# Mutating a nanobody against a bacterial acyl carrier protein

The nanobody covered a largely helical face of bacterial acyl carrier protein, where exposed leucine, isoleucine and valine side chains lay among aspartates and glutamates. All structures and binding effects here came from modelling, and nothing was measured in an assay.

Target sequence: MDTRFEQILKSVAELPDEFEILAEQDLREDLDIDSLRLIDVVLGIEEEFNVELGEDALAKAKTAGQLWAEIAAVAAV

Starting nanobody: QVQLQESGGGLVQPGGSLRLSCAASGRTISNYVLSWFRQAPGKEREFVAVAPPTEGRTFYADSVQGRFTVSRDDAKNTVYLQMNSLKPEDTAVYYCAIIERAGPYTYYHYWGQGTQVTVSS

Numbering runs sequentially along each chain rather than following an antibody scheme. Every mutation was in the nanobody, and each mutant was made from and compared with the baseline, meaning the best design up to that point. Mutations were carried forward only when a mutant became the new baseline.

## I99L and Y105I

In CDR3, I99 rested against target L43. Y105 lay on target I8, S11 and E48, hydrogen bonding to E48 and through a backbone bond to S11. Predicted affinity fell, and the mutant could not be placed reliably. Isoleucine lacks tyrosine's broad ring and hydroxyl, though the altered branching at 99 may also have mattered.

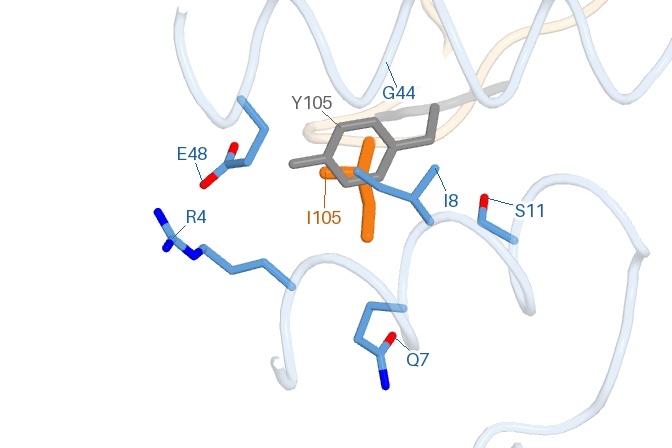
Y105I near target I8, S11 and E48, with the old side chain gray, the new one orange and target residues blue. Here and below, any dashes link polar atoms that lie close in one sampled model; only those that persist from model to model count as bonds in the text.

## R101D and Y107T

CDR3's R101 formed a salt bridge with target E47, while Y107 covered target D40 and L43. This mutant was a poorer predicted binder, with no dependable binding geometry. Aspartate would be expected to repel E47, and threonine would cover less of the helix, so either could have been responsible.

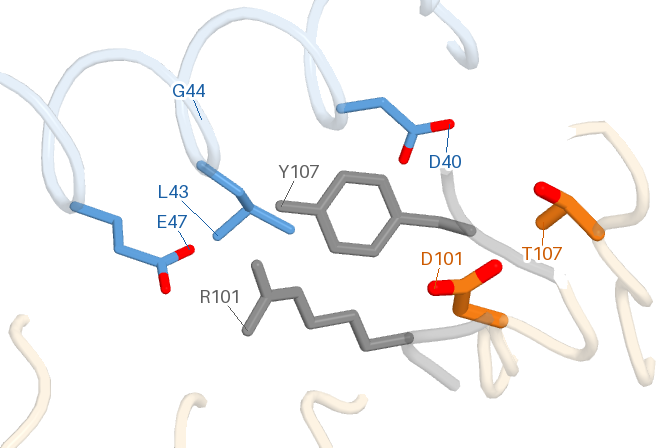
Y107T and R101D beside target D40, L43 and E47.

## F59L, Y105N and Y107Q

F59 in CDR2 contacted target I39, E55 and L58. Y105 sat on target I8, S11 and E48, and Y107 on D40 and L43. Predicted affinity dropped, and no convincing complex emerged. Removing these rings together probably sacrificed too much nonpolar surface.

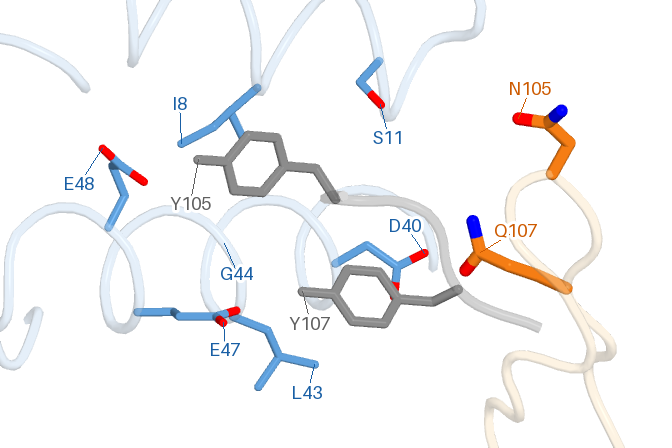
Y105N and Y107Q with target I8, S11, D40, L43 and E48.

## R57N and Y105W

R57 in CDR2 paired with target E46 and E52 and hydrogen bonded to the L53 backbone. Y105 bridged target I8, S11 and E48. Predicted affinity stayed about level.

N57 hydrogen bonded to target E52, and W105 spread over target Q7, I8, S11 and G44. Nanobody D62 also reached target A59, and nanobody Q65 bonded to target E55. Either the old salt bridges were worth little or these contacts offset their loss.

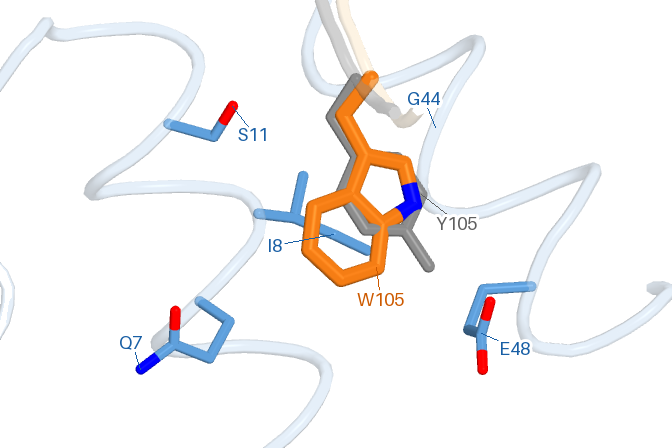
Y105W against target Q7, I8, S11 and G44.

## V33T and T106M

V33 in CDR1 only grazed target L43, as CDR3's T106 did target S11. The mutant was neither a better nor a poorer predicted binder. Neither replacement kept a consistent contact, suggesting that the original touches had contributed little.

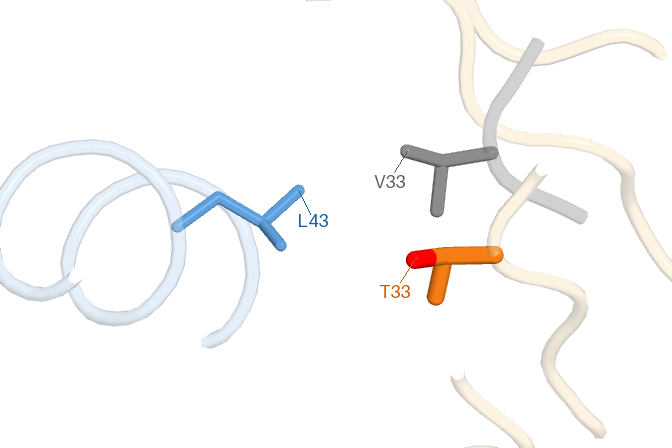
V33T next to target L43.

## V33I and E55G

V33 was just within reach of target L43, and the nanobody's own E55, in CDR2, had no regular partner. Predicted affinity hardly moved. The longer I33 settled against target L43 and G55 stayed out of contact, but Y105 lost its backbone bond to target S11. A small gain and a small loss may have cancelled.

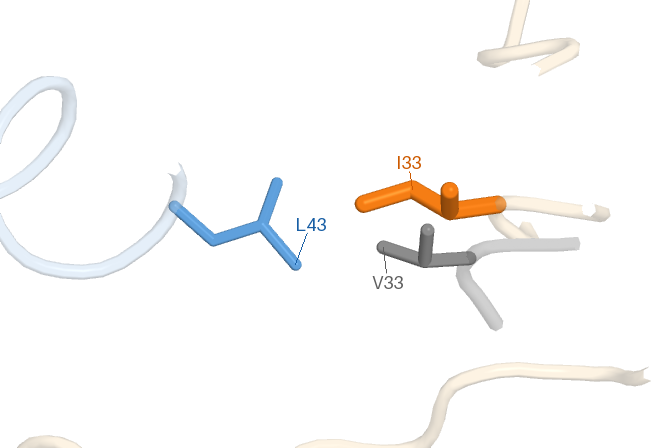
V33I alongside target L43.

## V50M, R57Y and R101N

V50 in CDR2 touched target I39, R57 engaged target E46, E52 and L53, and R101 paired with target E47. The result was a comparable predicted binder.

M50 reached target L43, Y57 lay on E52, and N101 hydrogen bonded to E47. Elsewhere, F59 left target I39 and Y105 stopped packing against E48. Neither arginine appeared indispensable when neutral side chains could still meet the glutamates.

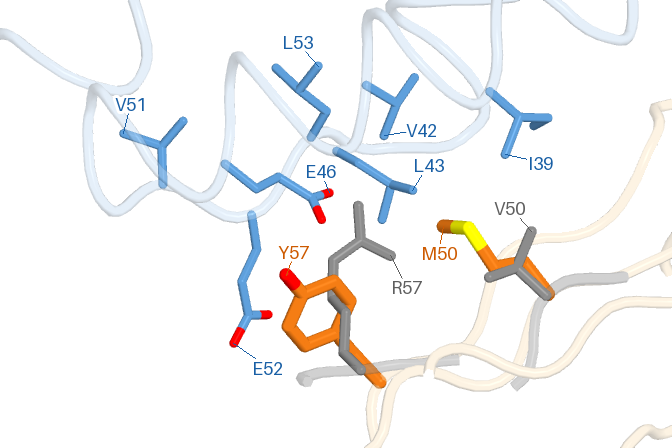
R57Y and V50M among target I39, L43, E46 and E52.

## R57K, P104T and Y107I

R57 bridged target E46 and E52, CDR3's P104 skimmed target S11, and Y107 lay across target D40 and L43. Predicted affinity declined, and the binding mode became uncertain. Since position 57 had tolerated larger chemical changes, losing the ring at 107 or the proline's loop constraint seemed the likelier cause.

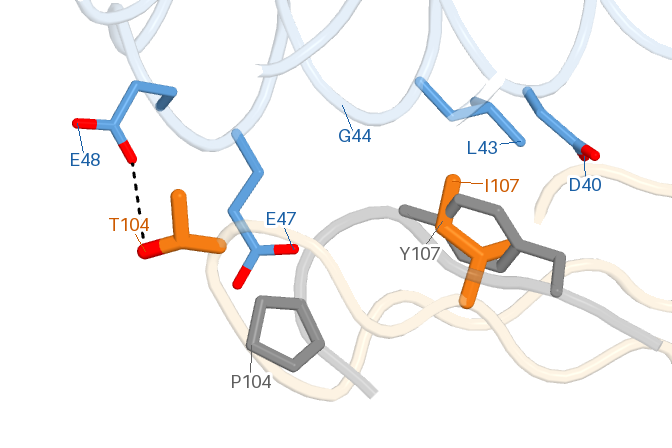
Y107I and P104T near target D40, L43, E47 and E48.

## P104H and H109V

P104 made only glancing contact with target S11. H109, also in CDR3, sat against target L36 and D40 and hydrogen bonded to D40. The pair gave a poorer predicted binder with no trustworthy placement. Valine's side chain cannot supply that bond, although replacing the proline could also have unsettled the loop.

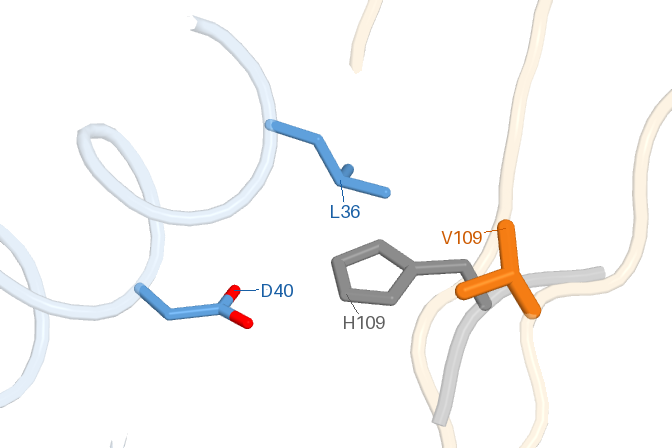
H109V beside target L36 and D40.

## V50N, R57L and Y107D

V50 met target I39, R57 held target E46, E52 and L53, and Y107 covered target D40 and L43. Predicted affinity went down, and modelling found no reliable arrangement. Each mutation looked mismatched: an amide facing isoleucine, a leucine among glutamates, and an aspartate beside another acid.

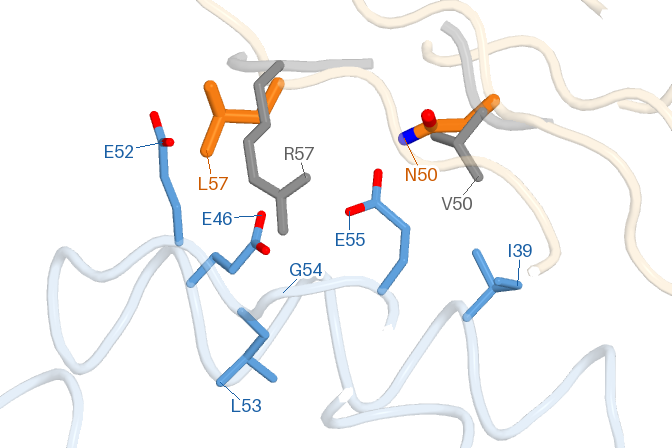
R57L and V50N with target I39, E46, E52 and L53.

## E55G and H109Y

Nanobody E55 had no lasting contact, whereas H109 touched target L36 and bonded to D40. This was a poorer predicted binder, and its position on the target was unresolved. E55G had been tolerated alongside V33I, which pointed toward H109Y. Tyrosine may have been too long to reproduce histidine's fit.

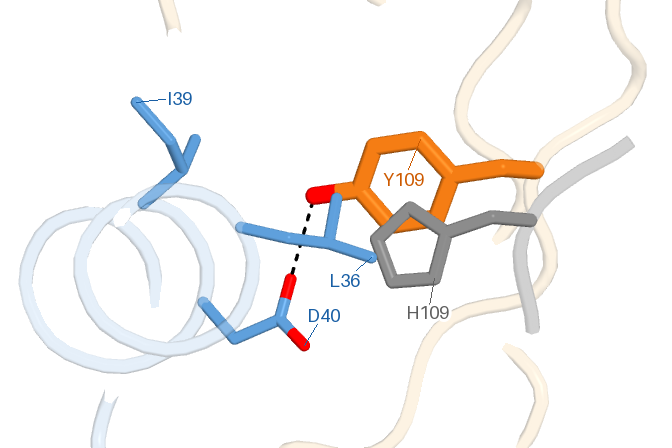
H109Y near target L36, I39 and D40.

## R57Y and T106I

R57 made salt bridges to target E46 and E52, and T106 brushed target S11. Predicted affinity was essentially unchanged. Y57 lay along target E46, V51 and E52, while I106 remained marginal at S11. Packing from the ring apparently substituted for the charge pairing.

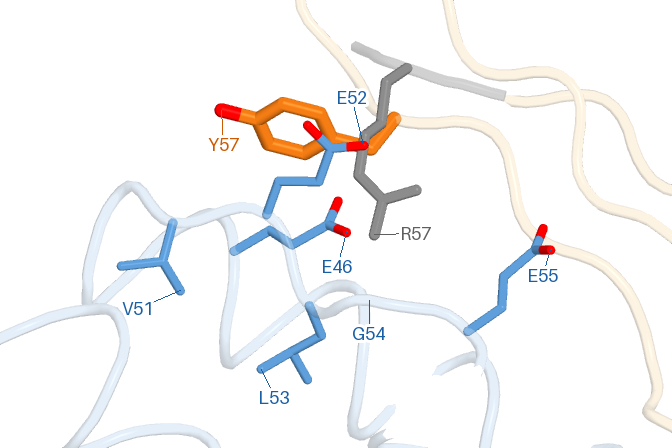
R57Y against target E46, V51 and E52.

## I99L and H109I

I99 contacted target L43, and H109 met target L36 and D40. Predicted affinity fell, leaving no well-defined complex. Isoleucine could suit L36 but offered D40 no hydrogen bond. I99L had also appeared in an earlier poorer mutant, so the blame could not be assigned.

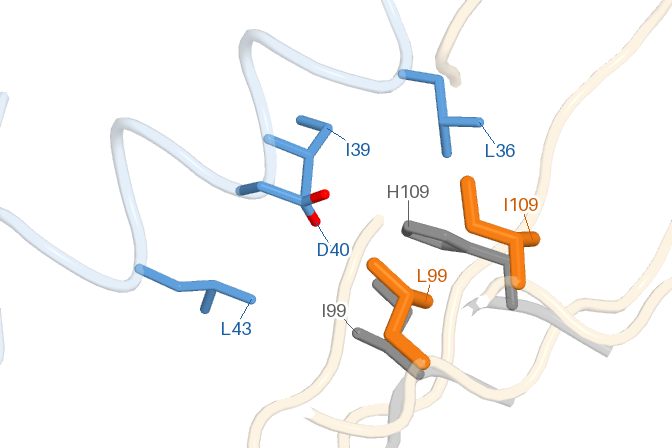
H109I and I99L with target L36, I39, D40 and L43.

## P52F and Y107F

P52 in CDR2 made no consistent contact, and Y107 rested on target D40 and L43. Predicted affinity rose, and this mutant became the baseline.

F52 reached target V42. F107 kept D40 and L43 and added target V12 and G44, while I99 picked up target I39. In exchange, F59 lost target I39 and Y105 lost its hydrogen bonds to S11 and E48. Fuller coverage of nonpolar surface probably outweighed those losses, and dropping the hydroxyl may have let the ring at 107 sit closer. The two mutations' shares remained unknown.

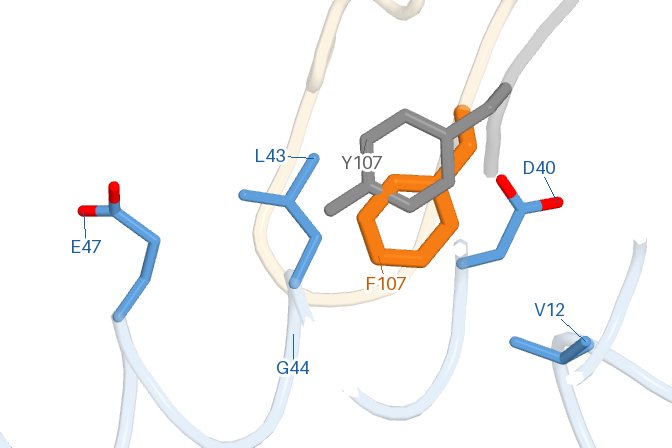
Y107F against target V12, D40, L43 and G44.

## R57N and F59K

R57 still engaged target E46, E52 and the L53 backbone, while F59 now lay on target G54, E55 and L58. The mutant was a far better predicted binder and took over as the baseline.

K59 ran along target V42, L53, E55 and L58, formed a salt bridge with E46 and hydrogen bonded to the L53 backbone. N57 bonded to target E46 and leaned on E52. F47 also gained target L58, and F52 gained L43 and E46.

Lysine seemed to suit this mixed site, its carbon chain covering nonpolar groups and its amine meeting oxygens. R57N had been part of a neutral mutant earlier, which suggested a major role for K59, but the shorter N57 may have made room for it.

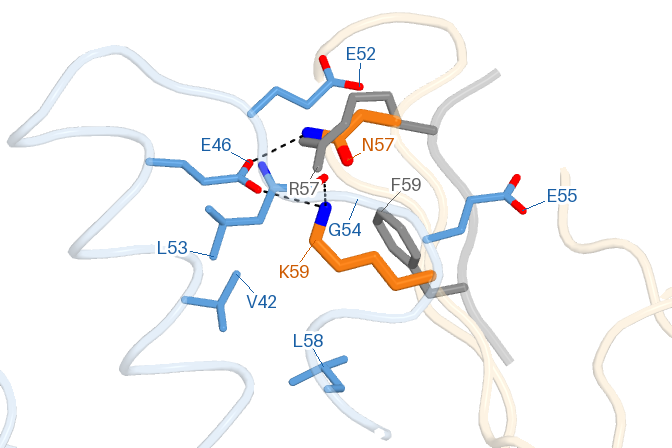
F59K and R57N among target V42, E46, E52, L53 and L58.

## N57S and Y105T

N57 bonded to target E46 and touched E52, and Y105 now covered target Q7, I8 and S11. Predicted affinity fell sharply, with no credible placement. Threonine would leave much of that helix uncovered, echoing the earlier non-aromatic replacements at 105. Serine may also have been too short to reach E46.

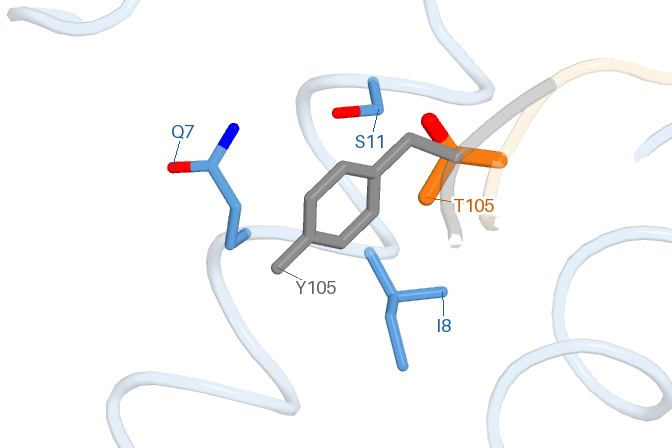
Y105T beside target Q7, I8 and S11.

## P104R, Y105F and Y108K

In this baseline, CDR3's P104 and Y108 had no regular target partners, and Y105 lay on target Q7, I8 and S11. The combination was a better predicted binder and became the new baseline.

R104 lay against target E48 and formed a salt bridge with it. F105 kept the tyrosine's packing and added E48, so the hydroxyl appeared unnecessary. K108 made no steady contact, though its charge might have complemented the acidic target from a distance. None of these mutations was tested alone.

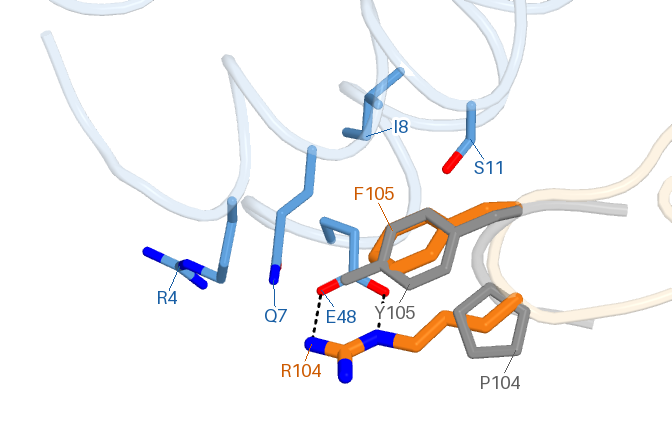
Y105F and P104R with target Q7, I8, S11 and E48.

## K59N, F107M and H109M

K59 linked target E46 and the L53 backbone while packing against V42, E55 and L58. F107 covered target V12, D40 and L43, and H109 touched L36 and bonded to D40. This mutant was a much poorer predicted binder and could not be positioned with confidence. It removed a charge, a flat ring and a hydrogen bond donor at once, and any of those losses could have contributed.

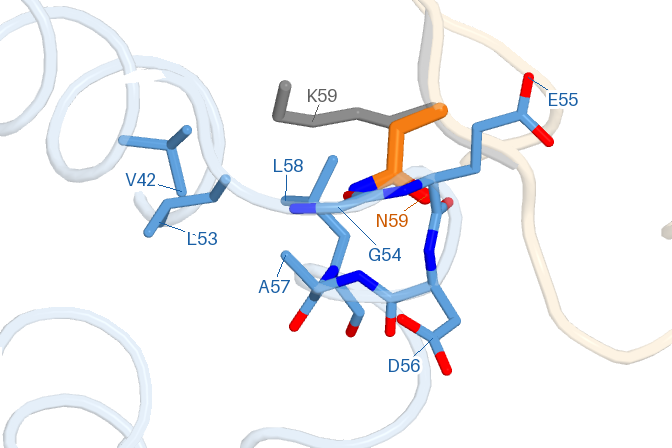
K59N near target V42, L53, E55 and L58.

## V50L and T58D

V50 sat against target I39, and T58 in CDR2 hydrogen bonded to target E55. Predicted affinity decreased, so the baseline stood.

L50 kept I39, but D58 had no stable contact. Around target E55, K59 lost its packing and Y60 its backbone hydrogen bond, while F52 left target V42. Framework F37 and F47 gained contacts with target S35, but nanobody E44 came close to the like-charged target D34. Repulsion between D58 and target E55 plausibly loosened this edge, though the bulkier L50 could also have shifted the fit.

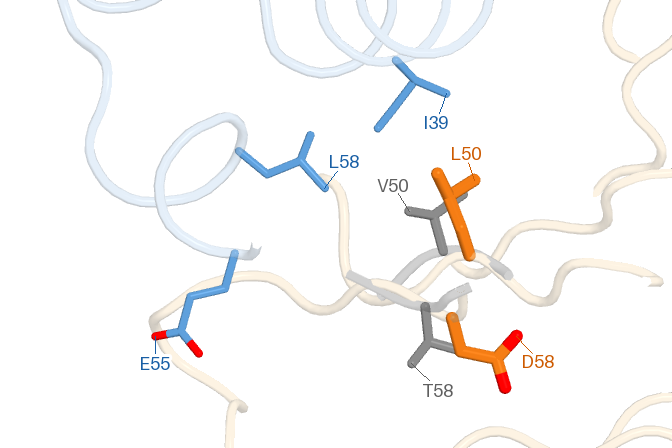
V50L and T58D with target I39, E55 and L58.

## The resulting design

The best design carried P52F, R57N, F59K, P104R, Y105F, Y107F and Y108K. It was a far better predicted binder than the starting nanobody, with a confidently modelled interface.

Final nanobody: QVQLQESGGGLVQPGGSLRLSCAASGRTISNYVLSWFRQAPGKEREFVAVAFPTEGNTKYADSVQGRFTVSRDDAKNTVYLQMNSLKPEDTAVYYCAIIERAGRFTFKHYWGQGTQVTVSS

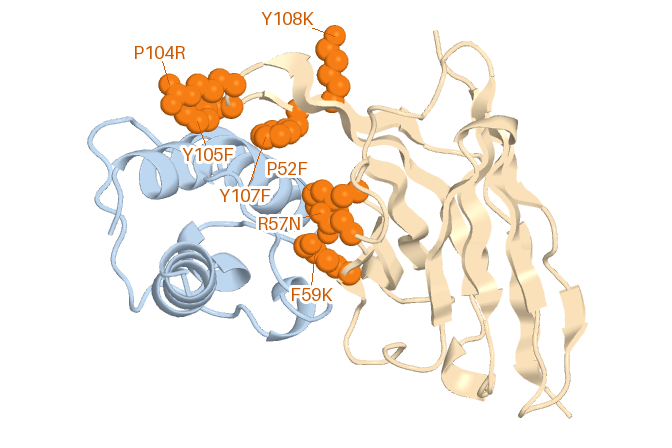
The whole final complex, with the target pale blue, the nanobody pale orange and side chains that differ from the start as orange spheres.

## What the predictions favored

The predictions favored nonpolar coverage of target L36, I39, V42 and L43, supplied by framework F37, F47 and W111 together with V33, V50, F52, I99 and F107. They also favored aromatic rings at nanobody positions 105, over target Q7, I8 and S11, and 107, over V12, D40 and L43. Every mutant lacking either ring was a poorer predicted binder, as was every mutant that replaced H109, the hydrogen bond partner of target D40. Those mutants all carried other changes, so these preferences remained inferences.

Along the acidic rim, the predictions favored long cationic side chains: K59 toward target E46, and R101 and R104 toward E47 and E48. Neutral hydrogen bond partners also fitted, with N57 meeting target E46 and T58, Q65 and the Y60 backbone meeting target E55. Positions 33 and 106 appeared tolerant.

The changes to avoid, on these predictions, were non-aromatic residues at 105 or 107, replacement of H109, and aspartate at 58, 101 or 107, where it would face the target's own acids.